# Nanobody edits at a helix, strand and loop surface of archaeal NusA

The target was the probable transcription termination protein NusA from Archaea, and the sequence used may represent a single domain of it. The nanobody's site spanned helical segments, a neighbouring strand and nearby loops. All structures and binding outcomes described here came from computation, and none was measured.

Target sequence: MATATYDTEMIRTLSMFESLTDVEARDCMMKEDEAYFIVPEGKAGMAIGKGGKVVKKVQNQLGKNVKIFEYKDNLGAFVNNLVSVDIRSLDIQDTEDGKTVEINVSNDNKGQLVGRDGENIDSIRDILKRTHNVNEVTVK

Starting nanobody: EVKLVESGGGLVQPGGSLRLSCAASGSISSILAYGWYRQTPGKQRDLVADIFTGGKTNYGDSVKGRFTISRDNTKNTVYLQMNSLKPEDTAVYYCYGLNGALNHYWGQGTQVTVSS

Backbone model:
């Protein structure tokens, strides 16, 4: 009989996060220098802790910088959580395969949103694909 | 950019009260927490209080029970009600904000002086 295969690294990371923060993260994503955790709405305070004391434990355990984002069921609201620059407009379209998101920012903000070698926007793409079935994210 | 503007500081006698305000503007949708730190000359900034998007609050030990932090989401304004003020509360009070990437944003500060 075939058995289900789990992503062991993800399970271990989510278990470690919950052990240190007492917050059951909805998702995580490990990058070379950063780790992203998506937490339930209203739970970021517990995960970060007084003076950042709790999230520092997570950073020390992983040896990576940590980012904490609260989940929002509304896609537009969640995009606003993920992006730290001013957004001029969002265009969200349904397609046969899922959704597309177009993020309009000023030229001065494009570099920050895209990041070095596209690293930041790729992380946003990976997150939105998993959370809201977004197949394409463009920056204009 | 996140812009934080404090107001409400001043001179007050021991036992008195003040209410500090901090108005936030700019790219604030990603801010997870707002709060207040204070600093006396020659010392590091100390946490006074903070409030997270879910309503959770934290207080420094020396102000617990005397100070209350609150937030008006419709005005994007955070308040610090300071009661039973003591001379040791004299400091520059800084509003701060914290986003999901753990970046800190600071206001310019407002002076609170508690003195006879």
């Amino acid at each position: 009989m075939a058995t289900a295969t789990y992503d062991t690294e993800m399970i271990r990371t989510l278990s470690m996060f919950e052990s240190l923060t007492d917050v059951e993260a909805r998702d995580c994503m490990m990058k070379e220098d950063e780790a992203y955790f998506i937490v339930p709405e209203g739970k970021a305070g517990m995960a970060i802790g007084k003076g950042g004391k709790v999230v520092k434990k997570v950073q020390n355990q992983l040896g990576k910088n940590v980012k904490i984002f609260e989940y929002k069921d509304n896609l537009g609201a969640f995009v606003n959580n993920l992006v730290s620059v001013d957004i001029r407009s969002l265009d969200i379209q349904d397609t046969e395969d899922g959704k597309t998101v177009e993020i309009n920012v000023s030229n001065d903000n494009k570099g920050q949103l895209v990041g070095r070698d596209g690293e930041n926007i790729d992380s946003i793409r990976d997150i939105l694909k998993r959370t809201h079935n977004v197949n394409e994210v463009t920056v204009k | 950019e996140v812009k934080l503007v404090e107001s409400g500081g001043g001179l007050v006698q021991p036992g008195g009260s003040l209410r500090l305000s901090c108005a936030a503007s700019g790219s604030i949708s990603s801010i997870l927490a707002y709060g207040w730190y204070r600093q006396t000359p020659g010392k590091q900034r100390d946490l006074v209080a903070d409030i997270f998007t879910g309503g959770k609050t934290n207080y420094g030990d020396s102000v617990k029970g005397r100070f209350t932090i609150s937030r008006d989401n419709t005005k994007n304004t955070v308040y610090l009600q300071m009661n039973s003020l003591k001379p040791e509360d004299t400091a520059v009070y800084y509003c701060y904000g914290l986003n999901g990437a753990l970046n800190h944003y600071w206001g310019q500060g407002t002076q609170v002086t508690v003195s006879s």

Residues are numbered sequentially along each chain, without an antibody numbering scheme. Target residues are identified as such, and all others belong to the nanobody.

In the starting model, CDR1 placed S27 against target V85 and L32 against target A44. In CDR2, F52 covered target G45 and I48, and K56 also rested on target G45. N58, the backbone of Y59 and framework residue L47 gathered around target K50. In CDR3, L98 and L102 met target I48, A101 lay against target K67, and G100 formed a main-chain hydrogen bond with target I68. Each edit was made on the best design so far and compared with it.

## CDR3 and CDR2 at the helical surface

Round 1 introduced L102D in CDR3 and gave a predicted loss. Leucine had rested against target I48 and V55, whereas the aspartate variant could not be placed reliably on the target. A carboxylate is costly to remove from water, and these aliphatic side chains offer it no hydrogen bonds in return, which probably explains the result. Leucine was retained.

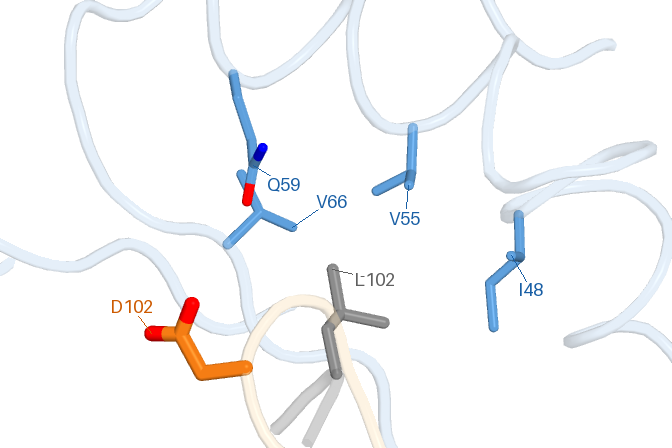
L102D laid onto the earlier design's pose near target I48, V55, Q59 and V66, with the old side chain gray, the new one orange and target residues blue. Dashes in these pictures mark polar contacts in a single prediction; the description keeps to bonds found in a majority of the models.

G54S in CDR2, tested in round 2, produced a predicted loss and was discarded. Glycine had only grazed target G42, yet with serine the model found no dependable binding arrangement. So marginal a contact does not explain the outcome. The loop may need a backbone conformation that glycine adopts more easily than other residues.

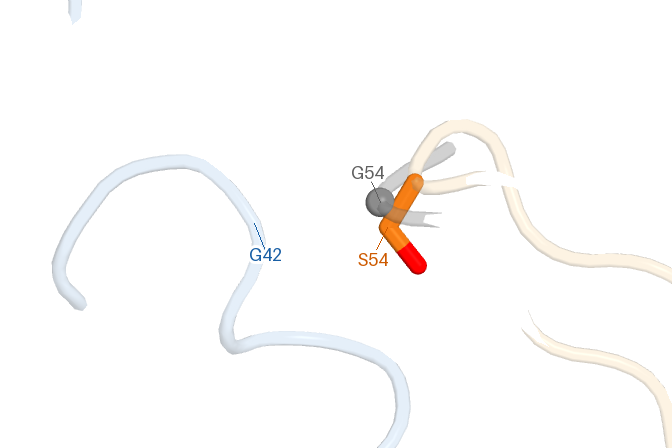
G54S in CDR2 beside target G42.

In round 3, K56Y in CDR2 brought a large predicted gain. Lysine had lain against target G45, and tyrosine kept that contact while extending to target M46. Glycine leaves the helix backbone exposed, and methionine adds a pliable nonpolar surface next to it. A broad, uncharged side chain plausibly suited this patch better than a flexible, charged one. The Y56 variant became the best design so far.

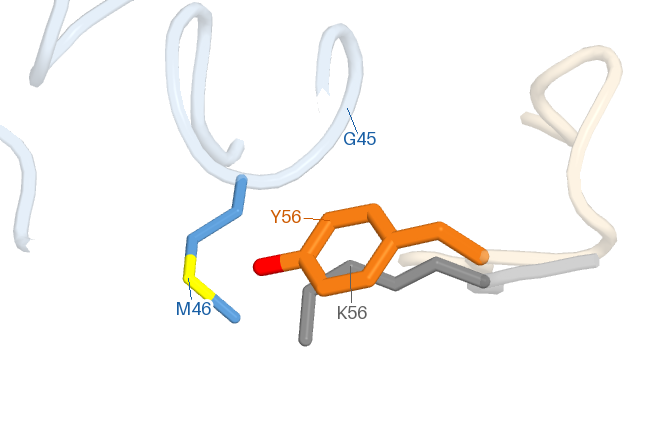
K56Y shown with target G45 and M46.

The outcome of round 4, F52W in CDR2, was a large predicted loss. Phenylalanine had covered target A44, G45 and I48, but the tryptophan variant had no well-defined position on the target. Both residues are aromatic, so the likely difficulty was shape: the larger indole may not fit where a phenyl ring sat close against the helix. F52 stayed.

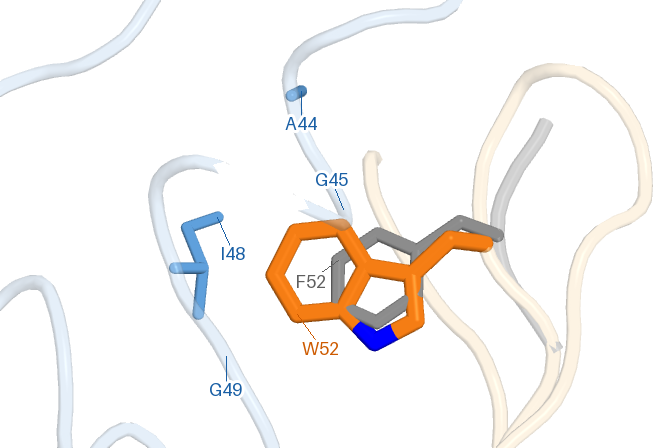
F52W superimposed on the earlier design's pose, with target A44, G45, I48 and G49.

Round 5 tested Y56T, which caused a large predicted loss. Where tyrosine had spanned target G45 and M46, threonine made no persistent contact with the target. Its short, branched side chain presumably could not reach the helix or cover enough of it, and tyrosine was kept.

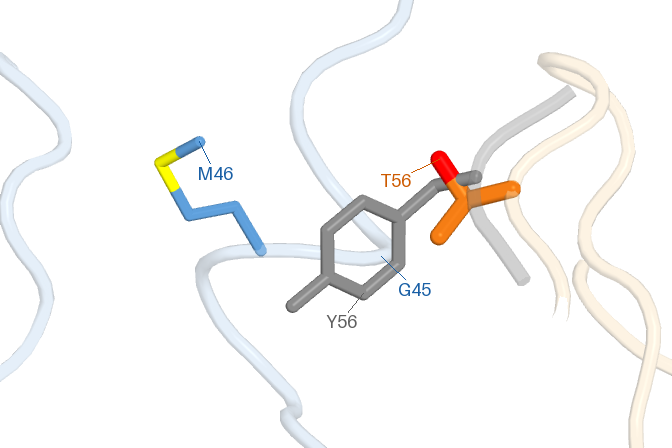
Y56T alongside target G45 and M46.

## CDR1 along the target backbone

A predicted gain followed S29Q, the CDR1 edit of round 6. Serine had hydrogen-bonded to the backbone of target N80. Glutamine instead lay against that residue and bonded to the backbone of target V83 and V85. Nearby, S27 exchanged a hydrogen bond to target D86 for one to the backbone of target S84. The longer side chain, whose amide can both donate and accept hydrogen bonds, appeared well matched to the exposed peptide groups of this loop. S29Q was carried forward with K56Y.

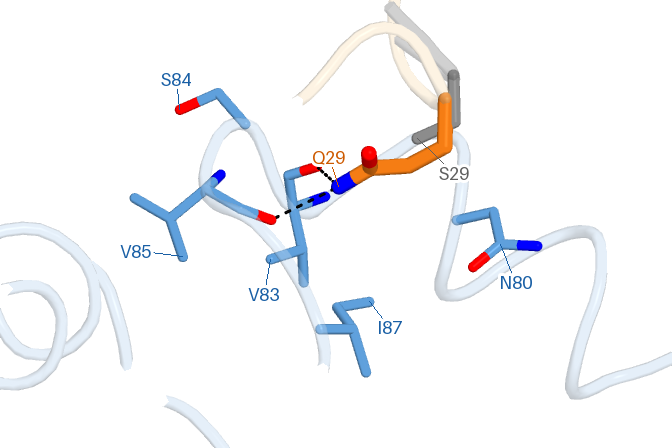
S29Q with target N80, V83, S84, V85 and I87.

## CDR2 position 52 and the target helix

Round 7 applied F52W to the K56Y/S29Q design, and the result was a large predicted loss. The fit of phenylalanine against target A44, G45 and I48 again gave way to an uncertain complex. The change in CDR1 had not made tryptophan acceptable, consistent with a local problem of fit, and the edit was dropped.

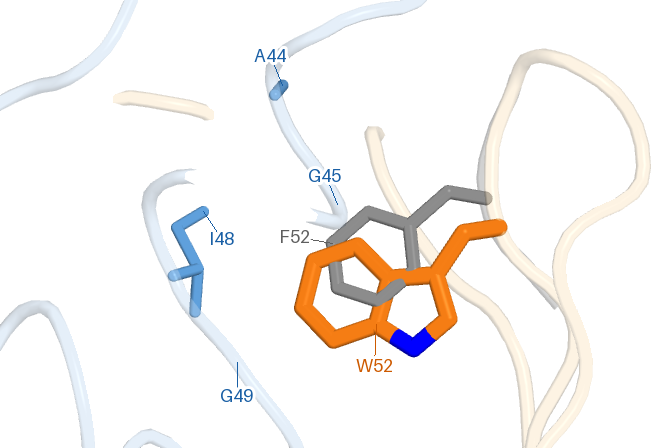
F52W near target A44, G45, I48 and G49.

With F52T in round 8, the design suffered a large predicted loss. No reliable binding mode emerged once the ring over target A44, G45 and I48 was gone. Threonine probably supplied too little nonpolar surface. Taken with the tryptophan results, this suggested a narrow tolerance for size and shape, and phenylalanine remained in place.

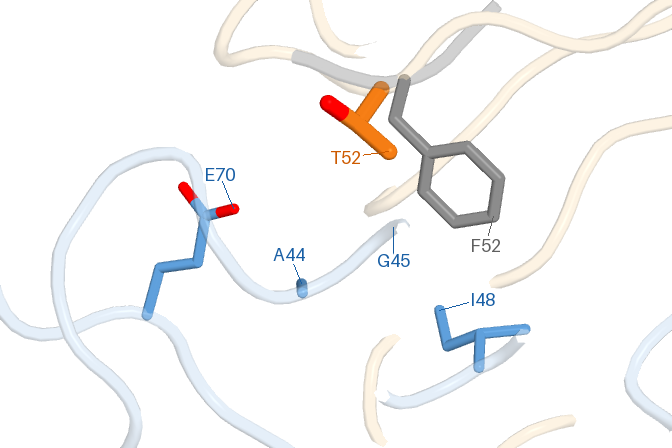
F52T near target A44, G45, I48 and E70.

## CDR3 along the target strand

G100L in CDR3 led to a large predicted loss in round 9 and was not kept. Glycine had paired its backbone with that of target I68, whereas the leucine variant could not be positioned with confidence. Such pairing brings two chains very close. An added side chain may have obstructed that approach or disfavoured the required loop conformation.

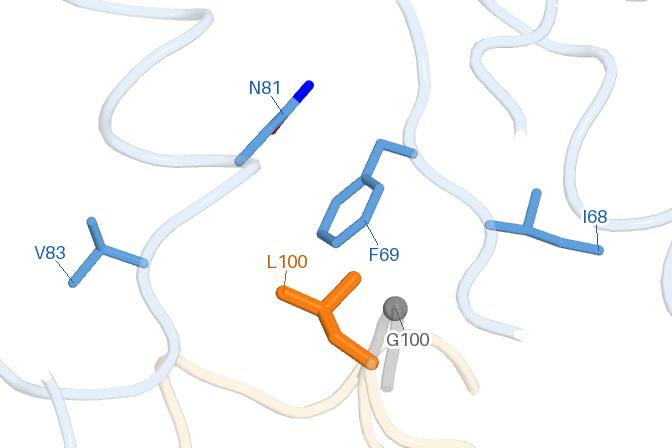
G100L with target I68, F69, N81 and V83.

Round 10 made the adjacent edit A101Y and yielded a predicted gain. Alanine had contacted only target K67. Tyrosine lay against target K67, F69 and L82, with its backbone hydrogen-bonded to target K67 and its hydroxyl to the backbone of target L82. The ring seemed to cover nonpolar surface beyond the reach of alanine while delivering a polar group to a suitable partner. Although framework L47 lost its contact with target K50, K56Y/S29Q/A101Y became the best design so far.

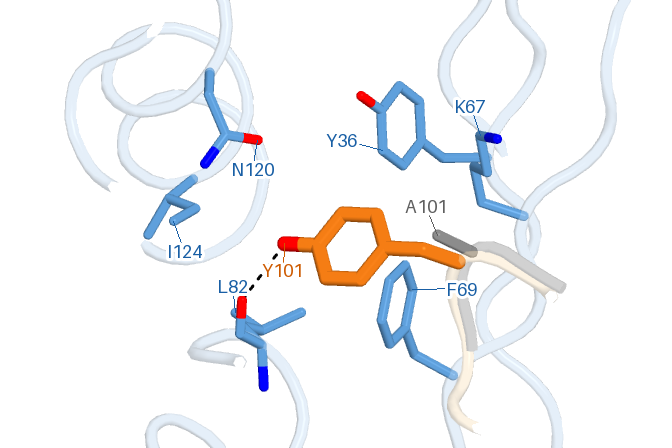
A101Y among target Y36, K67, F69, L82, N120 and I124.

## CDR3 and CDR1 around target S84

In round 11, the CDR3 edit N99H resulted in a large predicted loss. Asparagine had only brushed target S84, and histidine settled against it. S27 gained a hydrogen bond to target D86, and L47 regained target K50. However, S27 no longer rested on target V85, and Q29 lost both its packing against target N80 and its bond to the backbone of target V83. The bulkier ring may have made its own contact at the expense of the CDR1 arrangement. N99 was retained.

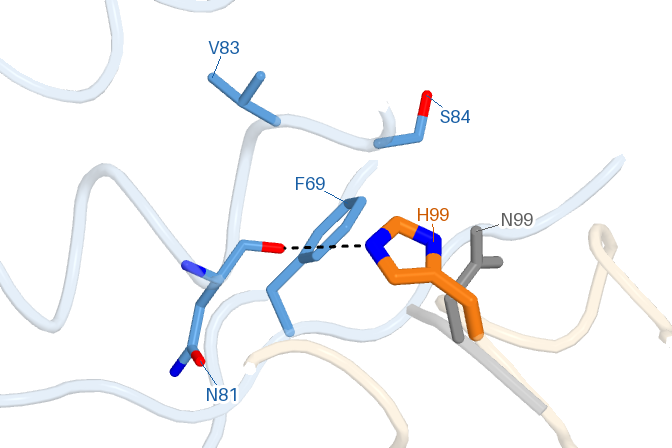
N99H with target F69, N81, V83 and S84.

Round 12 placed S30K in CDR1, at the cost of a large predicted loss. Serine had sat against target N81, whereas lysine ran along target V83, S84 and V85 and hydrogen-bonded to the backbone of both valines. Y101 also picked up target S84. S27 gained a side-chain bond to target D86 but lost its main-chain bond to that residue, its bond to the backbone of target S84 and its packing on target V85. The new contacts apparently did not compensate for those displaced, or for confining a flexible, charged side chain. The edit was discarded.

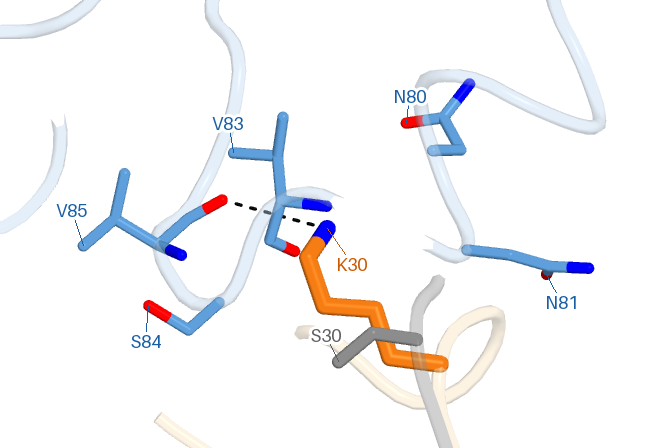
S30K beside target N80, N81, V83, S84 and V85.

## CDR2 position 56 and the target helix

Y56L, in round 13, left predicted binding essentially unchanged. Leucine kept the contact with target G45 but not with target M46, while L47 again met target K50. Neither an aromatic ring nor contact with the methionine therefore seemed essential, although the regained framework contact may have offered some compensation. The best design so far kept Y56.

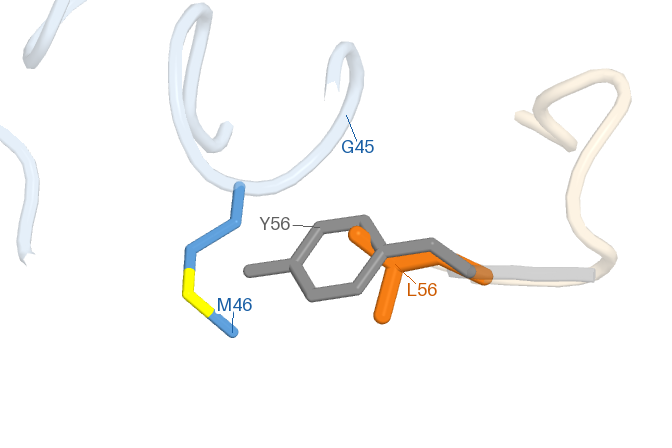
Y56L shown with target G45 and M46.

The prediction for Y56F in round 14 was neutral. Phenylalanine covered target G45 and M46 as tyrosine had, suggesting that the hydroxyl contributed little. Tyrosine, phenylalanine and leucine thus performed alike, whereas lysine and threonine had each fallen well short of tyrosine. The simplest inference was a preference for a sizeable, uncharged, hydrophobic side chain. Tyrosine was again carried forward.

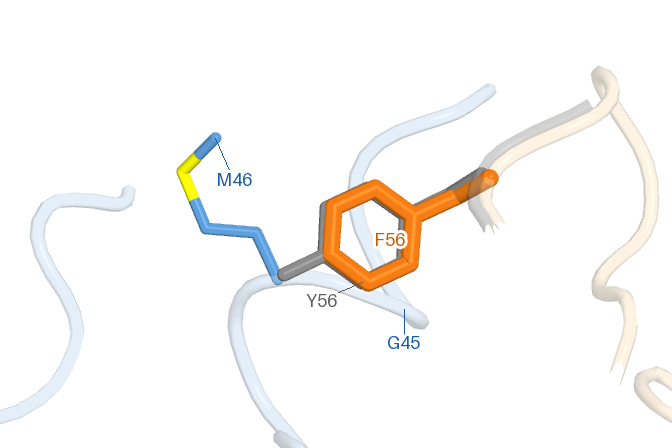
Y56F alongside target G45 and M46.

## CDR1 beside target D86

Round 15 examined G26E in CDR1 and returned a predicted loss. Glycine had made only glancing contact with target D86, and glutamate put a negative charge close to that aspartate. Q29 gained a hydrogen bond to target N80 and packing against target S84 and V85. S27, however, lost its bond to the backbone of target S84, its packing on target V85 and its main-chain bond to target D86. Repulsion between the carboxylates plausibly unsettled this end of the loop, and glycine was kept.

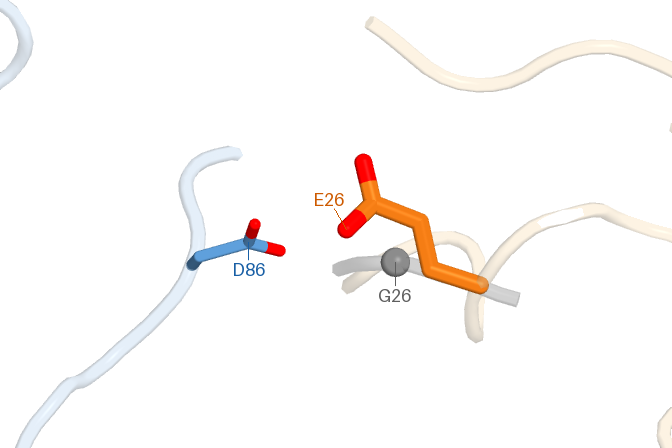
G26E next to target D86.

## CDR3 between the target strand and loop

A large predicted loss came from Y101V in round 16. Valine still touched target K67 and F69, but the packing against target L82 and the hydrogen bonds to target K67 and L82 disappeared. With alanine and valine both inferior to tyrosine, a small nonpolar group appeared insufficient here. These edits did not separate the value of the ring's reach from that of its hydroxyl. Y101 remained.

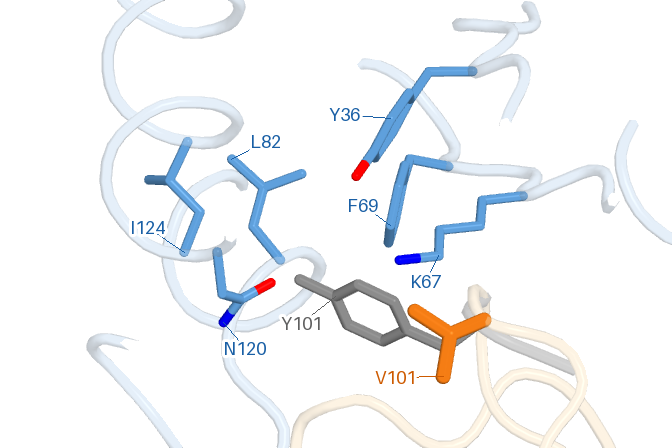
Y101V among target Y36, K67, F69, L82, N120 and I124.

In round 17, Y105F in CDR3 made no appreciable difference to predicted binding. Tyrosine had only skimmed target S84, and phenylalanine had no lasting contact with the target. The hydroxyl was probably dispensable at this peripheral position, but removing it offered no advantage and the edit was not adopted.

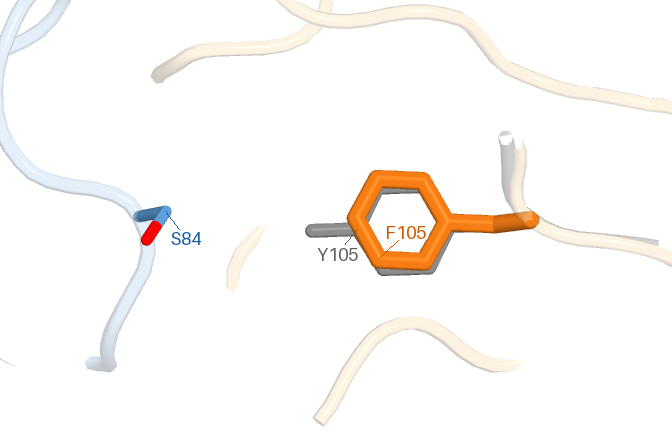
Y105F near target S84.

Round 18 introduced G100M and gave a large predicted loss. In place of the complex with glycine hydrogen-bonded to the backbone of target I68, the model offered no trustworthy arrangement. Methionine is unbranched and more flexible than leucine, yet neither was tolerated. This pointed to a lack of room for a bulky side chain or a need for glycine's backbone freedom, and G100 was retained.

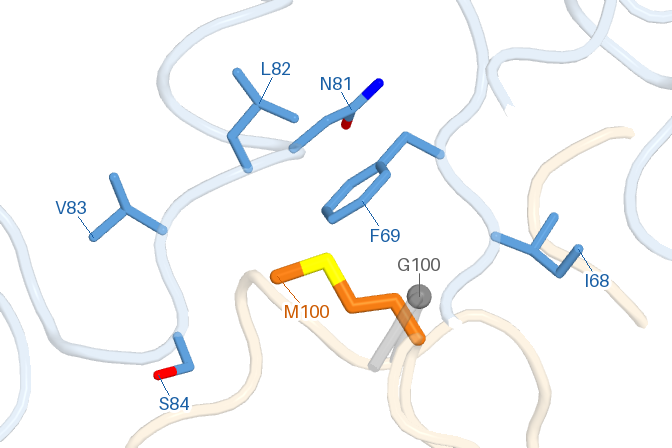
G100M with target I68, F69, N81, L82, V83 and S84.

## The interface as a whole

The best design overall was S29Q/K56Y/A101Y, which showed a large predicted gain over the starting nanobody and a confidently modelled interface.

Final nanobody: EVKLVESGGGLVQPGGSLRLSCAASGSIQSILAYGWYRQTPGKQRDLVADIFTGGYTNYGDSVKGRFTISRDNTKNTVYLQMNSLKPEDTAVYYCYGLNGYLNHYWGQGTQVTVSS

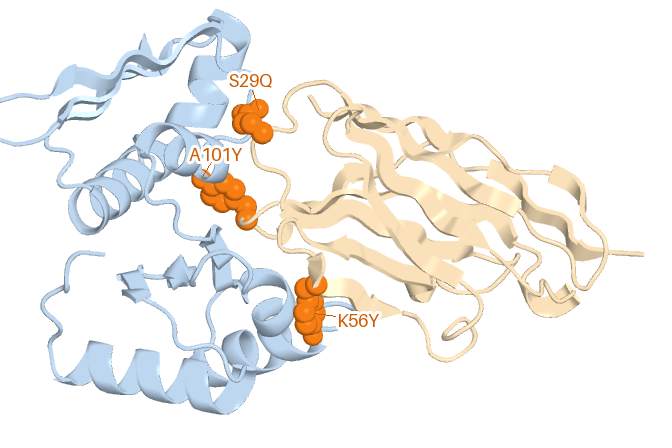
The whole final complex, with the target pale blue, the nanobody pale orange and the side chains changed by S29Q/K56Y/A101Y as orange spheres.

On the target's helical surface, the predictions favored well-fitted hydrophobic side chains. Phenylalanine at nanobody position 52 suited target A44, G45 and I48, and leucine at 102 suited target I48 and V55. Position 56 was more permissive, accepting tyrosine, phenylalanine or leucine over target G45. In the final model, L32 and L98 added nonpolar contact, while N58, Y59 and a salt bridge from framework D61 engaged target K50, although none of these positions was edited.

Along the target strand, the favored combination was glycine at 100, for backbone pairing with target I68, and tyrosine at 101, reaching across target K67 and F69 to target L82. The target stretch from N80 to D86 was best served by neutral polar residues in CDR1, with S27 and Q29 bonding to its backbone and a small serine at position 30.

The predictions argued against replacing glycine with serine at 54 or with bulky residues at 100, and against acidic side chains at 102 or at 26, beside target D86. They also disfavored tryptophan or threonine at 52, lysine or threonine at 56, and small nonpolar residues at 101. Histidine at 99 and lysine at 30 each made new contacts but disturbed existing ones in CDR1, and the predictions favored designs that kept that hydrogen-bonded arrangement intact.